Tuning a minibinder against a Kordia carboxypeptidase family protein

The starting design is a 94-residue minibinder built from strands and helices, and it has no reliably predicted position on its target, a carboxypeptidase family protein from Kordia. Nothing here is measured: both the structures and the effects of mutations are computed predictions.

The target sequence, possibly a single domain of the protein: MNTSALYCSVTDTLGEPLPGVTLMLQNKSKSDSMPITHVTNAKGKSTFADLMPSEYEITVSMVGFQTIKRILTISVNRDLYESFVMQTAPVRE

The starting binder: MFKMKSKSYTLEFEYFPGEGYLLQLLDKDGELLIATTGKKSSKAVKKMKKTLKDVAKRHRKAYKKIKKFVKELEKEVKKNPDIAYNDKEETVPD

Co-folded model of the target and the binder:
Amino acid sequence: MNTSALYCSVTDTLGEPLPGVTLMLQNKSKSDSMPITHVTNAKGKSTFADLMPSEYEITVSMVGFQTIKRILTISVNRDLYESFVMQTAPVRE
Amino acid sequence: MFKMKSKSYTLEFEYFPGEGYLLQLLDKDGELLIATTGKKSSKAVKKMKKTLKDVAKRHRKAYKKIKKFVKELEKEVKKNPDIAYNDKEETVPD
Repeated sequence: MNTSALYCSVTDTLGEPLPGVTLMLQNKSKSDSMPITHVTNAKGKSTFADLMPSEYEITVSMVGFQTIKRILTISVNRDLYESFVMQTAPVRE
Repeated sequence: MFKMKSKSYTLEFEYFPGEGYLLQLLDKDGELLIATTGKKSSKAVKKMKKTLKDVAKRHRKAYKKIKKFVKELEKEVKKNPDIAYNDKEETVPD
């Protein structure tokens, strides 16, 4: 099995875990494929298991917070750990 | 794809042959707020409803904590209307 896991942790700027955050992975090499979606648990965490090696874009979103987008490279048999710190959405001008 | 718009939100509901359904909630500027998936359309919708309940619960819990905290300050102000004139720190339980 040539897959890897992505472990995600999401907090606010005070370090408090954020449950209910949407994590959406889009495989950049297969733009027509369906994104994989997860929602963070009570500890602000979620794990994507069995990811095929590829370049992914992860979108991290929650009502009231600025959306984060990040490019991640998943390699064969190499688990990745990613932490996200979310900022409240700014007043739009 | 089915798209449903209001003043404040857009729902985009897309079927991916062989993979399932993607439901996205977007704000008025097109930014993603919540995304859910399911093998059946009803499952994607059910997950969206559950996630919305979790978001609402978090906001309600935070509101209740802050409201209780402000009530504790109100008690202190009634005891001493000039309490803000001097440096003092108090900690109250949640």

1. Problem: Binder Tyr21, in the third strand, has no contacts that can be trusted. What does Y21P do? Solution: Predicted affinity decreases, and the placement stays uncertain. Proline lacks a backbone NH and probably disturbs the strand, and the mutation is dropped.

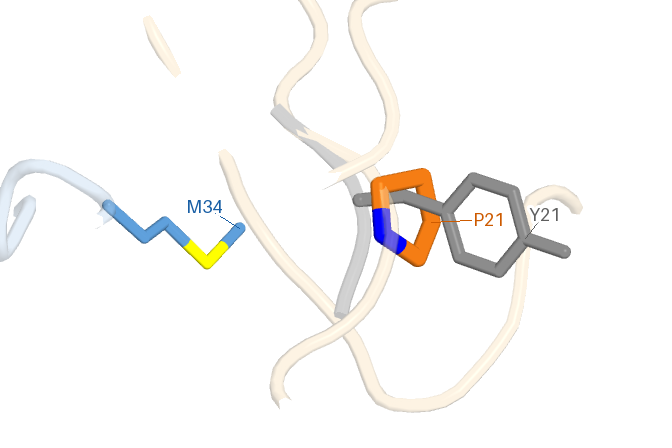
Y21P near target Met34, with the old side chain in gray, the new one in orange and target residues in blue. Here and below, any dashes link polar atoms that lie close in one sampled model; the description keeps to bonds found in a majority of the models.

2. Problem: A35S adds a hydroxyl to binder Ala35, a fourth-strand residue with no defined partner. How does this mutant fare? Solution: It is predicted to bind more weakly, so alanine stays. There is still no dependable complex to explain why.

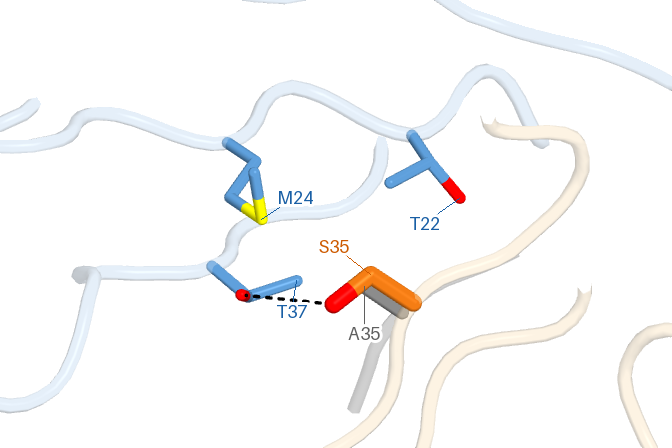
A35S with target Thr22, Met24 and Thr37.

3. Problem: What if F16L replaces the ring of binder Phe16, in the second strand, whose contacts are likewise unknown? Solution: Computed binding goes down, and phenylalanine is retained. The binder remains unplaced, leaving the cause open.

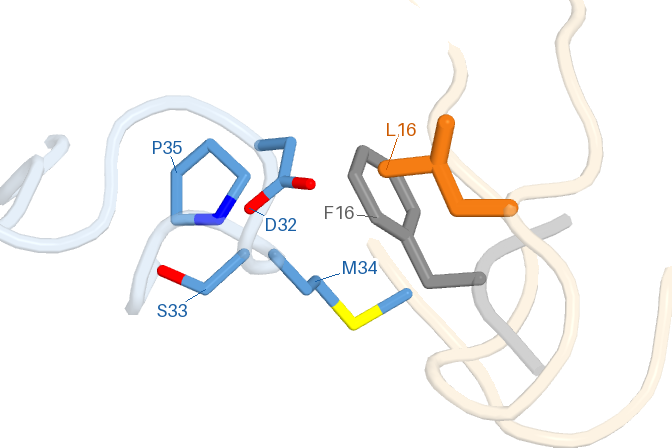
F16L beside target Asp32, Ser33, Met34 and Pro35.

4. Problem: Binder Asp29 sits in a loop, with no established partner. Does removing its charge with D29N matter? Solution: Predicted binding is about the same. No clear binding mode emerges, and the start remains the best design so far.

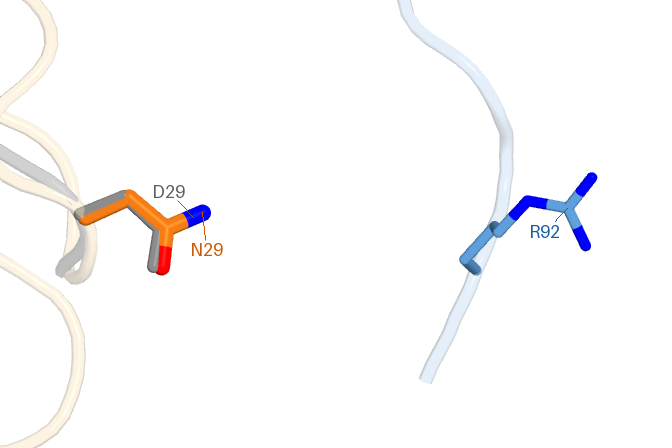
D29N near target Arg92.

5. Problem: Neither Phe16 nor Arg58, in the binder's first helix, has reliable contacts. What happens with F16I and R58M together? Solution: The predicted effect is negative, and both are discarded. With two mutations and no settled complex, the loss cannot be assigned to either.

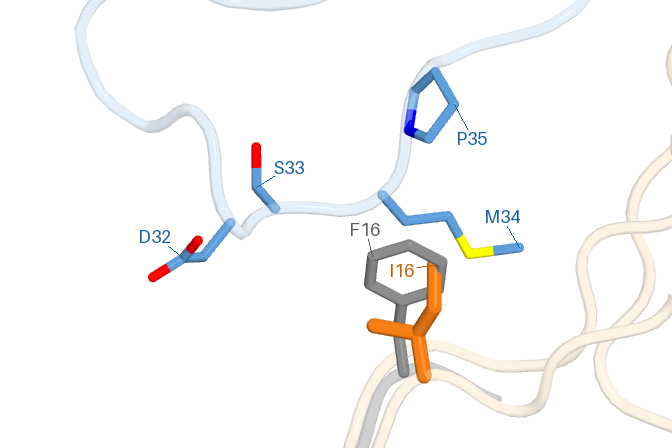
F16I beside the target loop from Asp32 to Pro35.

6. Problem: L33Q puts a polar amide in place of binder Leu33, a fourth-strand residue without defined contacts. What follows? Solution: Predicted affinity increases, making this the best design so far. The binder now takes a definite position, with Gln33 making a backbone hydrogen bond to target Ser61 and resting against target Val63. A polar side chain may favor this alignment along the target's strand, though a backbone bond does not itself require glutamine.

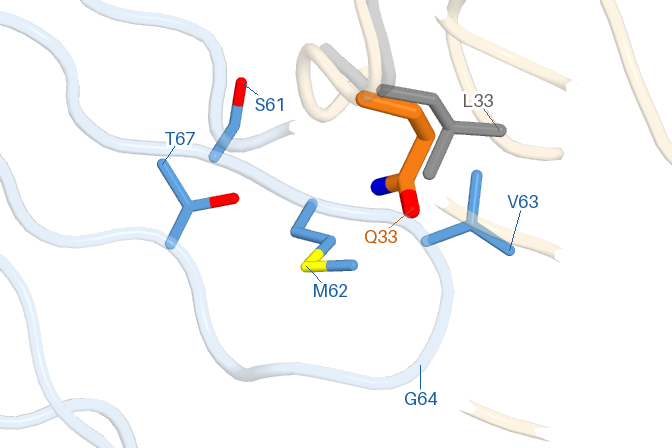
L33Q among target Ser61, Met62, Val63, Gly64 and Thr67.

7. Problem: Binder loop residue Leu32 lies against target Met24 and Thr59 and makes a backbone hydrogen bond to target Thr67, while binder Ala35 makes one to target Thr22. What do L32H and A35V do? Solution: Predicted binding is far weaker, and the pair is rejected. The binder loses its defined position. Histidine may spoil a hydrophobic contact, valine may crowd the strand, or both.

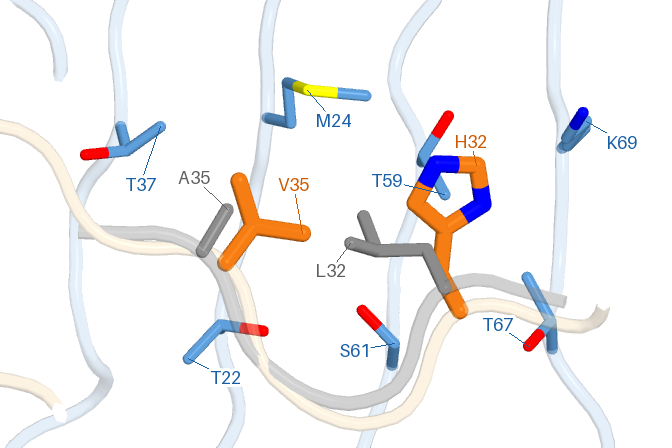
L32H and A35V with target residues including Thr22, Met24, Thr59 and Thr67.

8. Problem: Asp54, in the binder's first helix, only grazes target Gly20. What does lengthening it with D54E do? Solution: Computed binding goes up, and the mutation is carried forward. Glu54 now sits against that glycine. The charge is unchanged, so extra reach is the likely benefit.

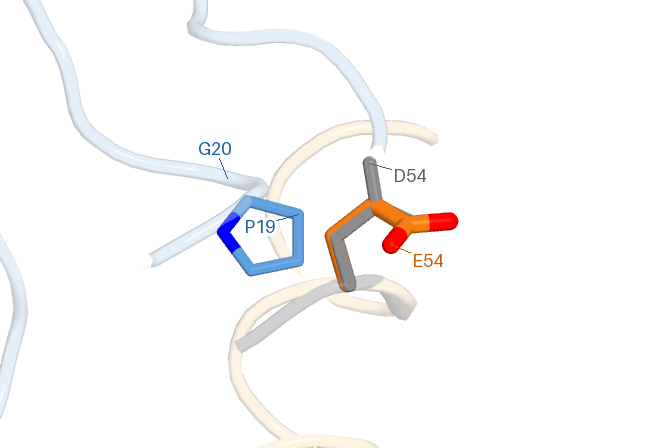
D54E beside target Pro19 and Gly20.

9. Problem: Binder Gln33 contacts target Ser61 and Val63, and binder loop residue His59 hydrogen-bonds to that valine's backbone. How do Q33L and H59L fare? Solution: Predicted affinity decreases, so neither is kept. Leu33 preserves the glutamine's contacts, but Leu59 has no lasting partner, and binder Leu32, Ile34 and Glu54 lose their packing against target Thr59, Val63 and Gly20, respectively. The interface seems to loosen, and either mutation could be responsible.

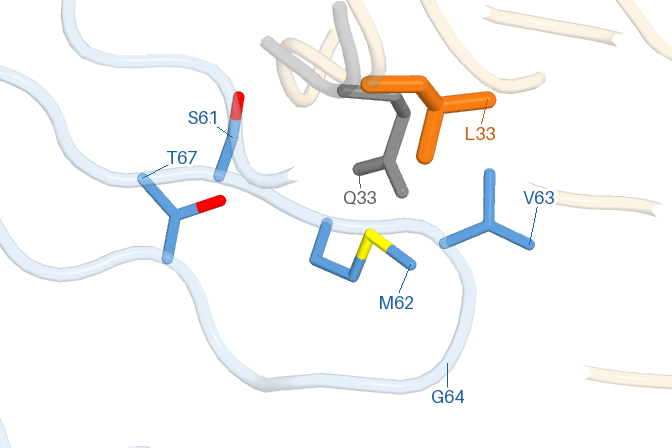
Q33L with target Ser61 through Gly64 and Thr67.

10. Problem: What if H59T alone replaces binder His59, hydrogen-bonded to the backbone of target Val63, with a smaller polar residue? Solution: The mutant is predicted to bind much more tightly and becomes the best design so far. The new threonine only brushes target Val63 and Val91, but binder Glu54 gains packing against target Pro19, and binder Ile66 against target Val63. Meanwhile, binder Val55 leaves target Met62, and binder Arg58 loses its salt bridge to target Asp12 and its contact with target Leu18. A smaller residue may let the helices settle better, though this mixed exchange hardly explains so large a gain.

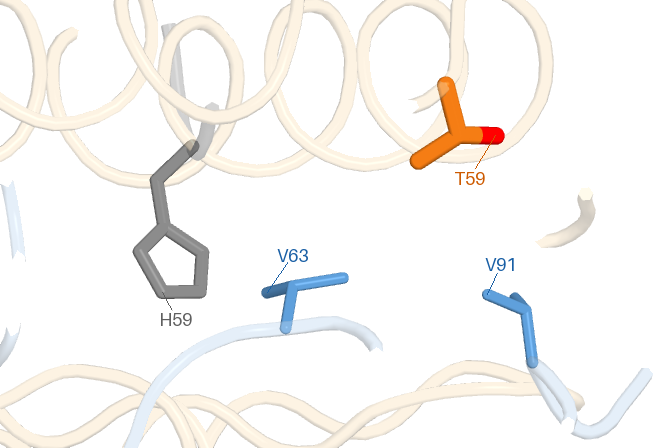
H59T near target Val63 and Val91, with the old binder laid onto the new pose.

11. Problem: Binder Gln33 still meets target Ser61 and Val63. What is the effect of Q33M, similar in length but nonpolar? Solution: Computed binding goes down sharply, and glutamine stays. Met33 keeps both contacts, yet binder Ile34 and Ile66 come off target Val63, and binder Glu54 off target Pro19. Binder Val55 and Thr59 gain packing, while binder Lys28 approaches the like-charged target Arg92. As the comparison with leucine also suggests, glutamine's polarity may help seat the wider interface.

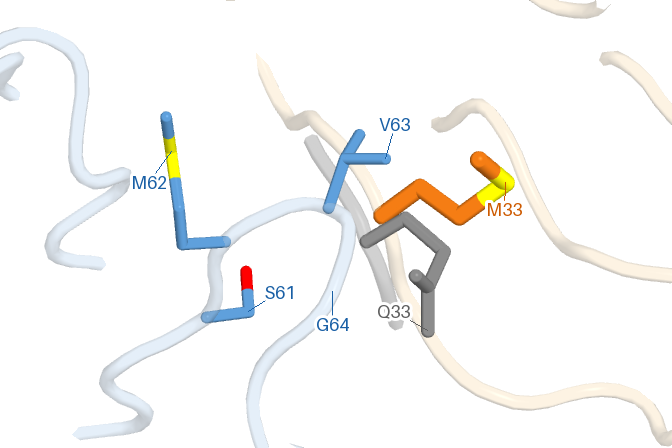
Q33M with target Ser61, Met62, Val63 and Gly64.

12. Problem: Binder loop residue Lys28 lightly touches target Arg92 and Glu93. What does K28V do? Solution: The predicted effect is strongly negative, so lysine remains. Val28 merely skims the arginine. Such faint contacts explain little, but lost attraction to the glutamate or a loop strained by valine could contribute.

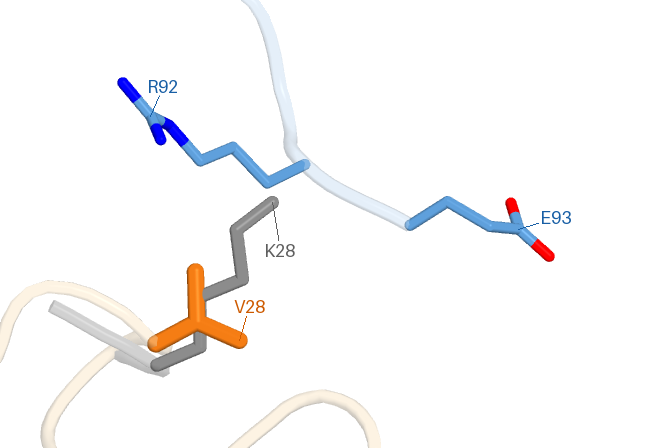
K28V near target Arg92 and Glu93.

13. Problem: Glu19, in the binder's third strand, lies against target Ser33 and Met34 and hydrogen-bonds to the latter's backbone. What comes of neutralizing it with E19Q? Solution: Predicted affinity is essentially unchanged, and the mutation is not adopted. Gln19 keeps those contacts and adds a hydrogen bond to the backbone of target Asp32. Binder Lys28 again nears target Arg92, which may offset any gain.

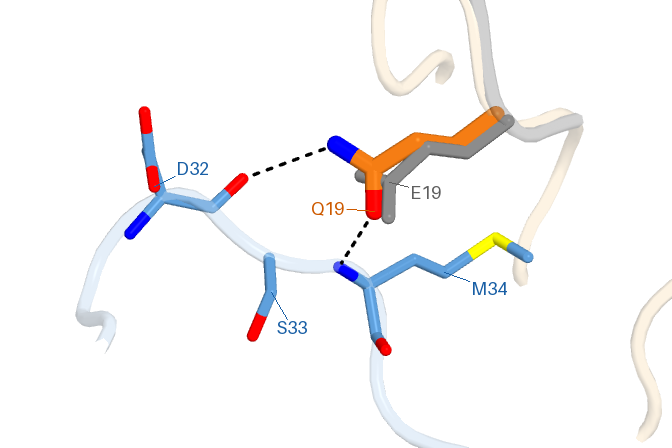
E19Q beside target Asp32, Ser33 and Met34.

14. Problem: Binder Ala35 makes just its backbone hydrogen bond to target Thr22. What happens when A35H introduces a ring? Solution: Predicted binding is much weaker, and alanine is kept. His35 adds hydrogen bonds to target Thr22 and presses against target Thr22, Leu23, Met24 and Thr37, while binder Gln33 gains a backbone bond to target Met62. However, binder Leu32 loses target Met24, and binder Thr37 loses target Met34. The ring probably makes its contacts by wedging its neighbors away.

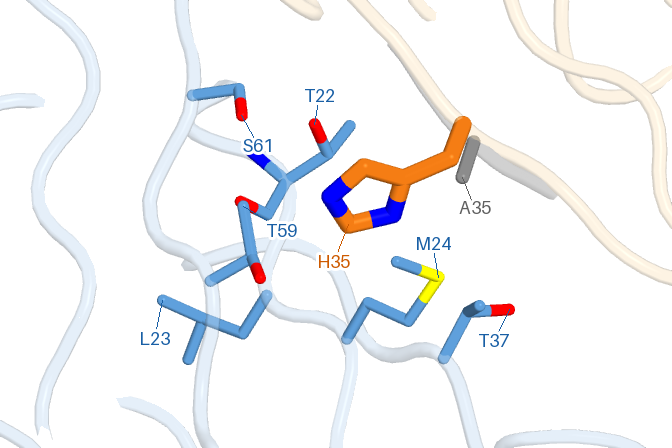
A35H among target Thr22, Leu23, Met24, Thr37, Thr59 and Ser61.

15. Problem: Binder Tyr21 makes only glancing contact with target Met34. How does the larger ring of Y21W fare? Solution: This mutant is predicted to bind more weakly and is set aside. Trp21 touches the methionine just as faintly, so the contacts offer no explanation.

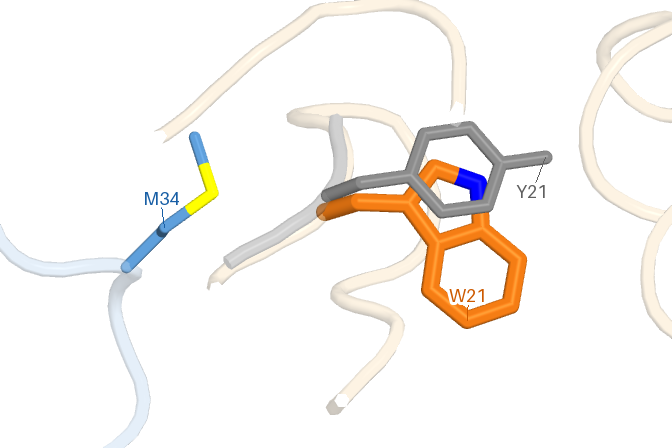
Y21W near target Met34.

16. Problem: Binder Ala35 bonds to target Thr22. Along the same strand, binder Thr37 nestles against target Met34 and Thr37, holding that threonine through backbone and side-chain hydrogen bonds. What do A35M and T37V do? Solution: Predicted affinity decreases greatly, and neither is kept. The binder shifts: Met35 meets target Thr37 and Val39, while Val37 has no stable contact. Binder Tyr9, Leu25 and Leu32 find new packing, but binder Phe16 loses target Ser33 and Met34, and binder Glu19 loses that serine. Added bulk, the missing hydroxyl or both may cause the move.

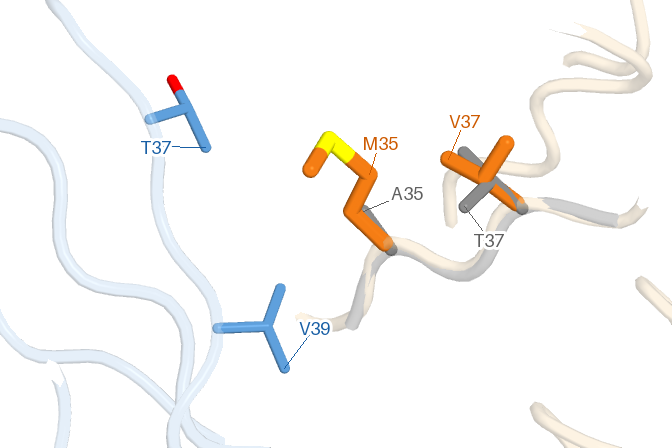
A35M and T37V with target Thr37 and Val39, with the old binder laid onto the new pose.

17. Problem: Binder Thr59 just reaches target Val63 and Val91, and Lys78, in the binder's second helix, has no persistent target contact. What about T59N with K78D? Solution: Predicted binding is stronger, and both are kept. Neither new residue steadily touches the target, so contacts do not explain the gain, and neither mutation can be credited alone.

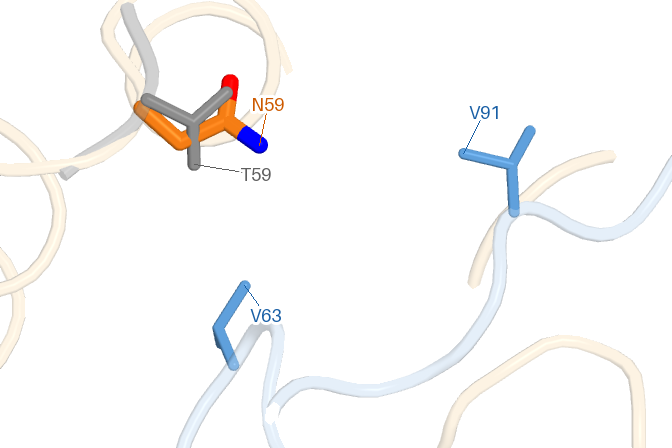
T59N near target Val63 and Val91.

That last mutant is the best design overall. It differs from the start by L33Q, D54E, H59N and K78D, has a confidently modelled interface, and is predicted to bind far more tightly.

The final binder: MFKMKSKSYTLEFEYFPGEGYLLQLLDKDGELQIATTGKKSSKAVKKMKKTLKEVAKRNRKAYKKIKKFVKELEKEVDKNPDIAYNDKEETVPD

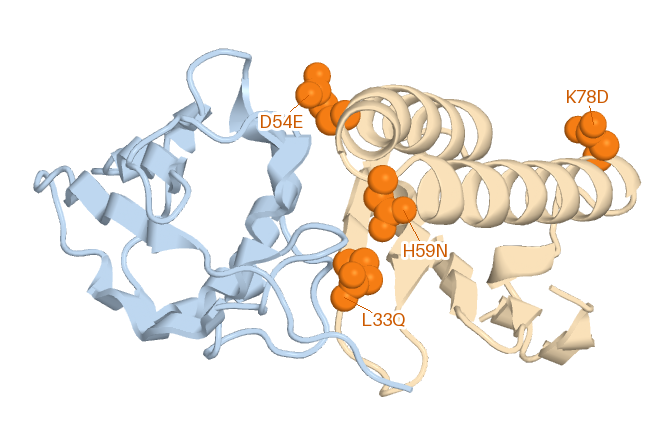
The final complex, with the target in pale blue, the binder in pale orange and side chains that differ from the start as orange spheres.

Against this target, the predictions favor a binder strand whose backbone at positions 33, 35 and 37 hydrogen-bonds to target Ser61, Thr22 and Thr37. On that strand they prefer polar glutamine at 33, tiny alanine at 35 and probably threonine at 37, though that residue is never changed alone. Hydrophobic side chains surround it: binder Leu32 covers target Met24 and Thr59, while binder Ile34, Val55 and Ile66 gather around target Val63. Binder Phe16, Glu19 and Leu22 hold the target loop from Ser33 to Pro35, with an aromatic ring favored at 16 and glutamine about as good as glutamate at 19.

Toward the binder's edges, the predictions favor glutamate at 54 to reach target Pro19 and Gly20, and a small polar residue at 59. They also favor lysine at 28, which in the final model hydrogen-bonds to the backbone of target Glu93, beside a salt bridge between binder Asp29 and target Arg92. They disfavor larger residues at binder position 35, leucine or methionine at 33, valine at 28, and proline or tryptophan at 21. Extra contacts at one position are a poor guide to predicted affinity when they cost the neighbors their packing.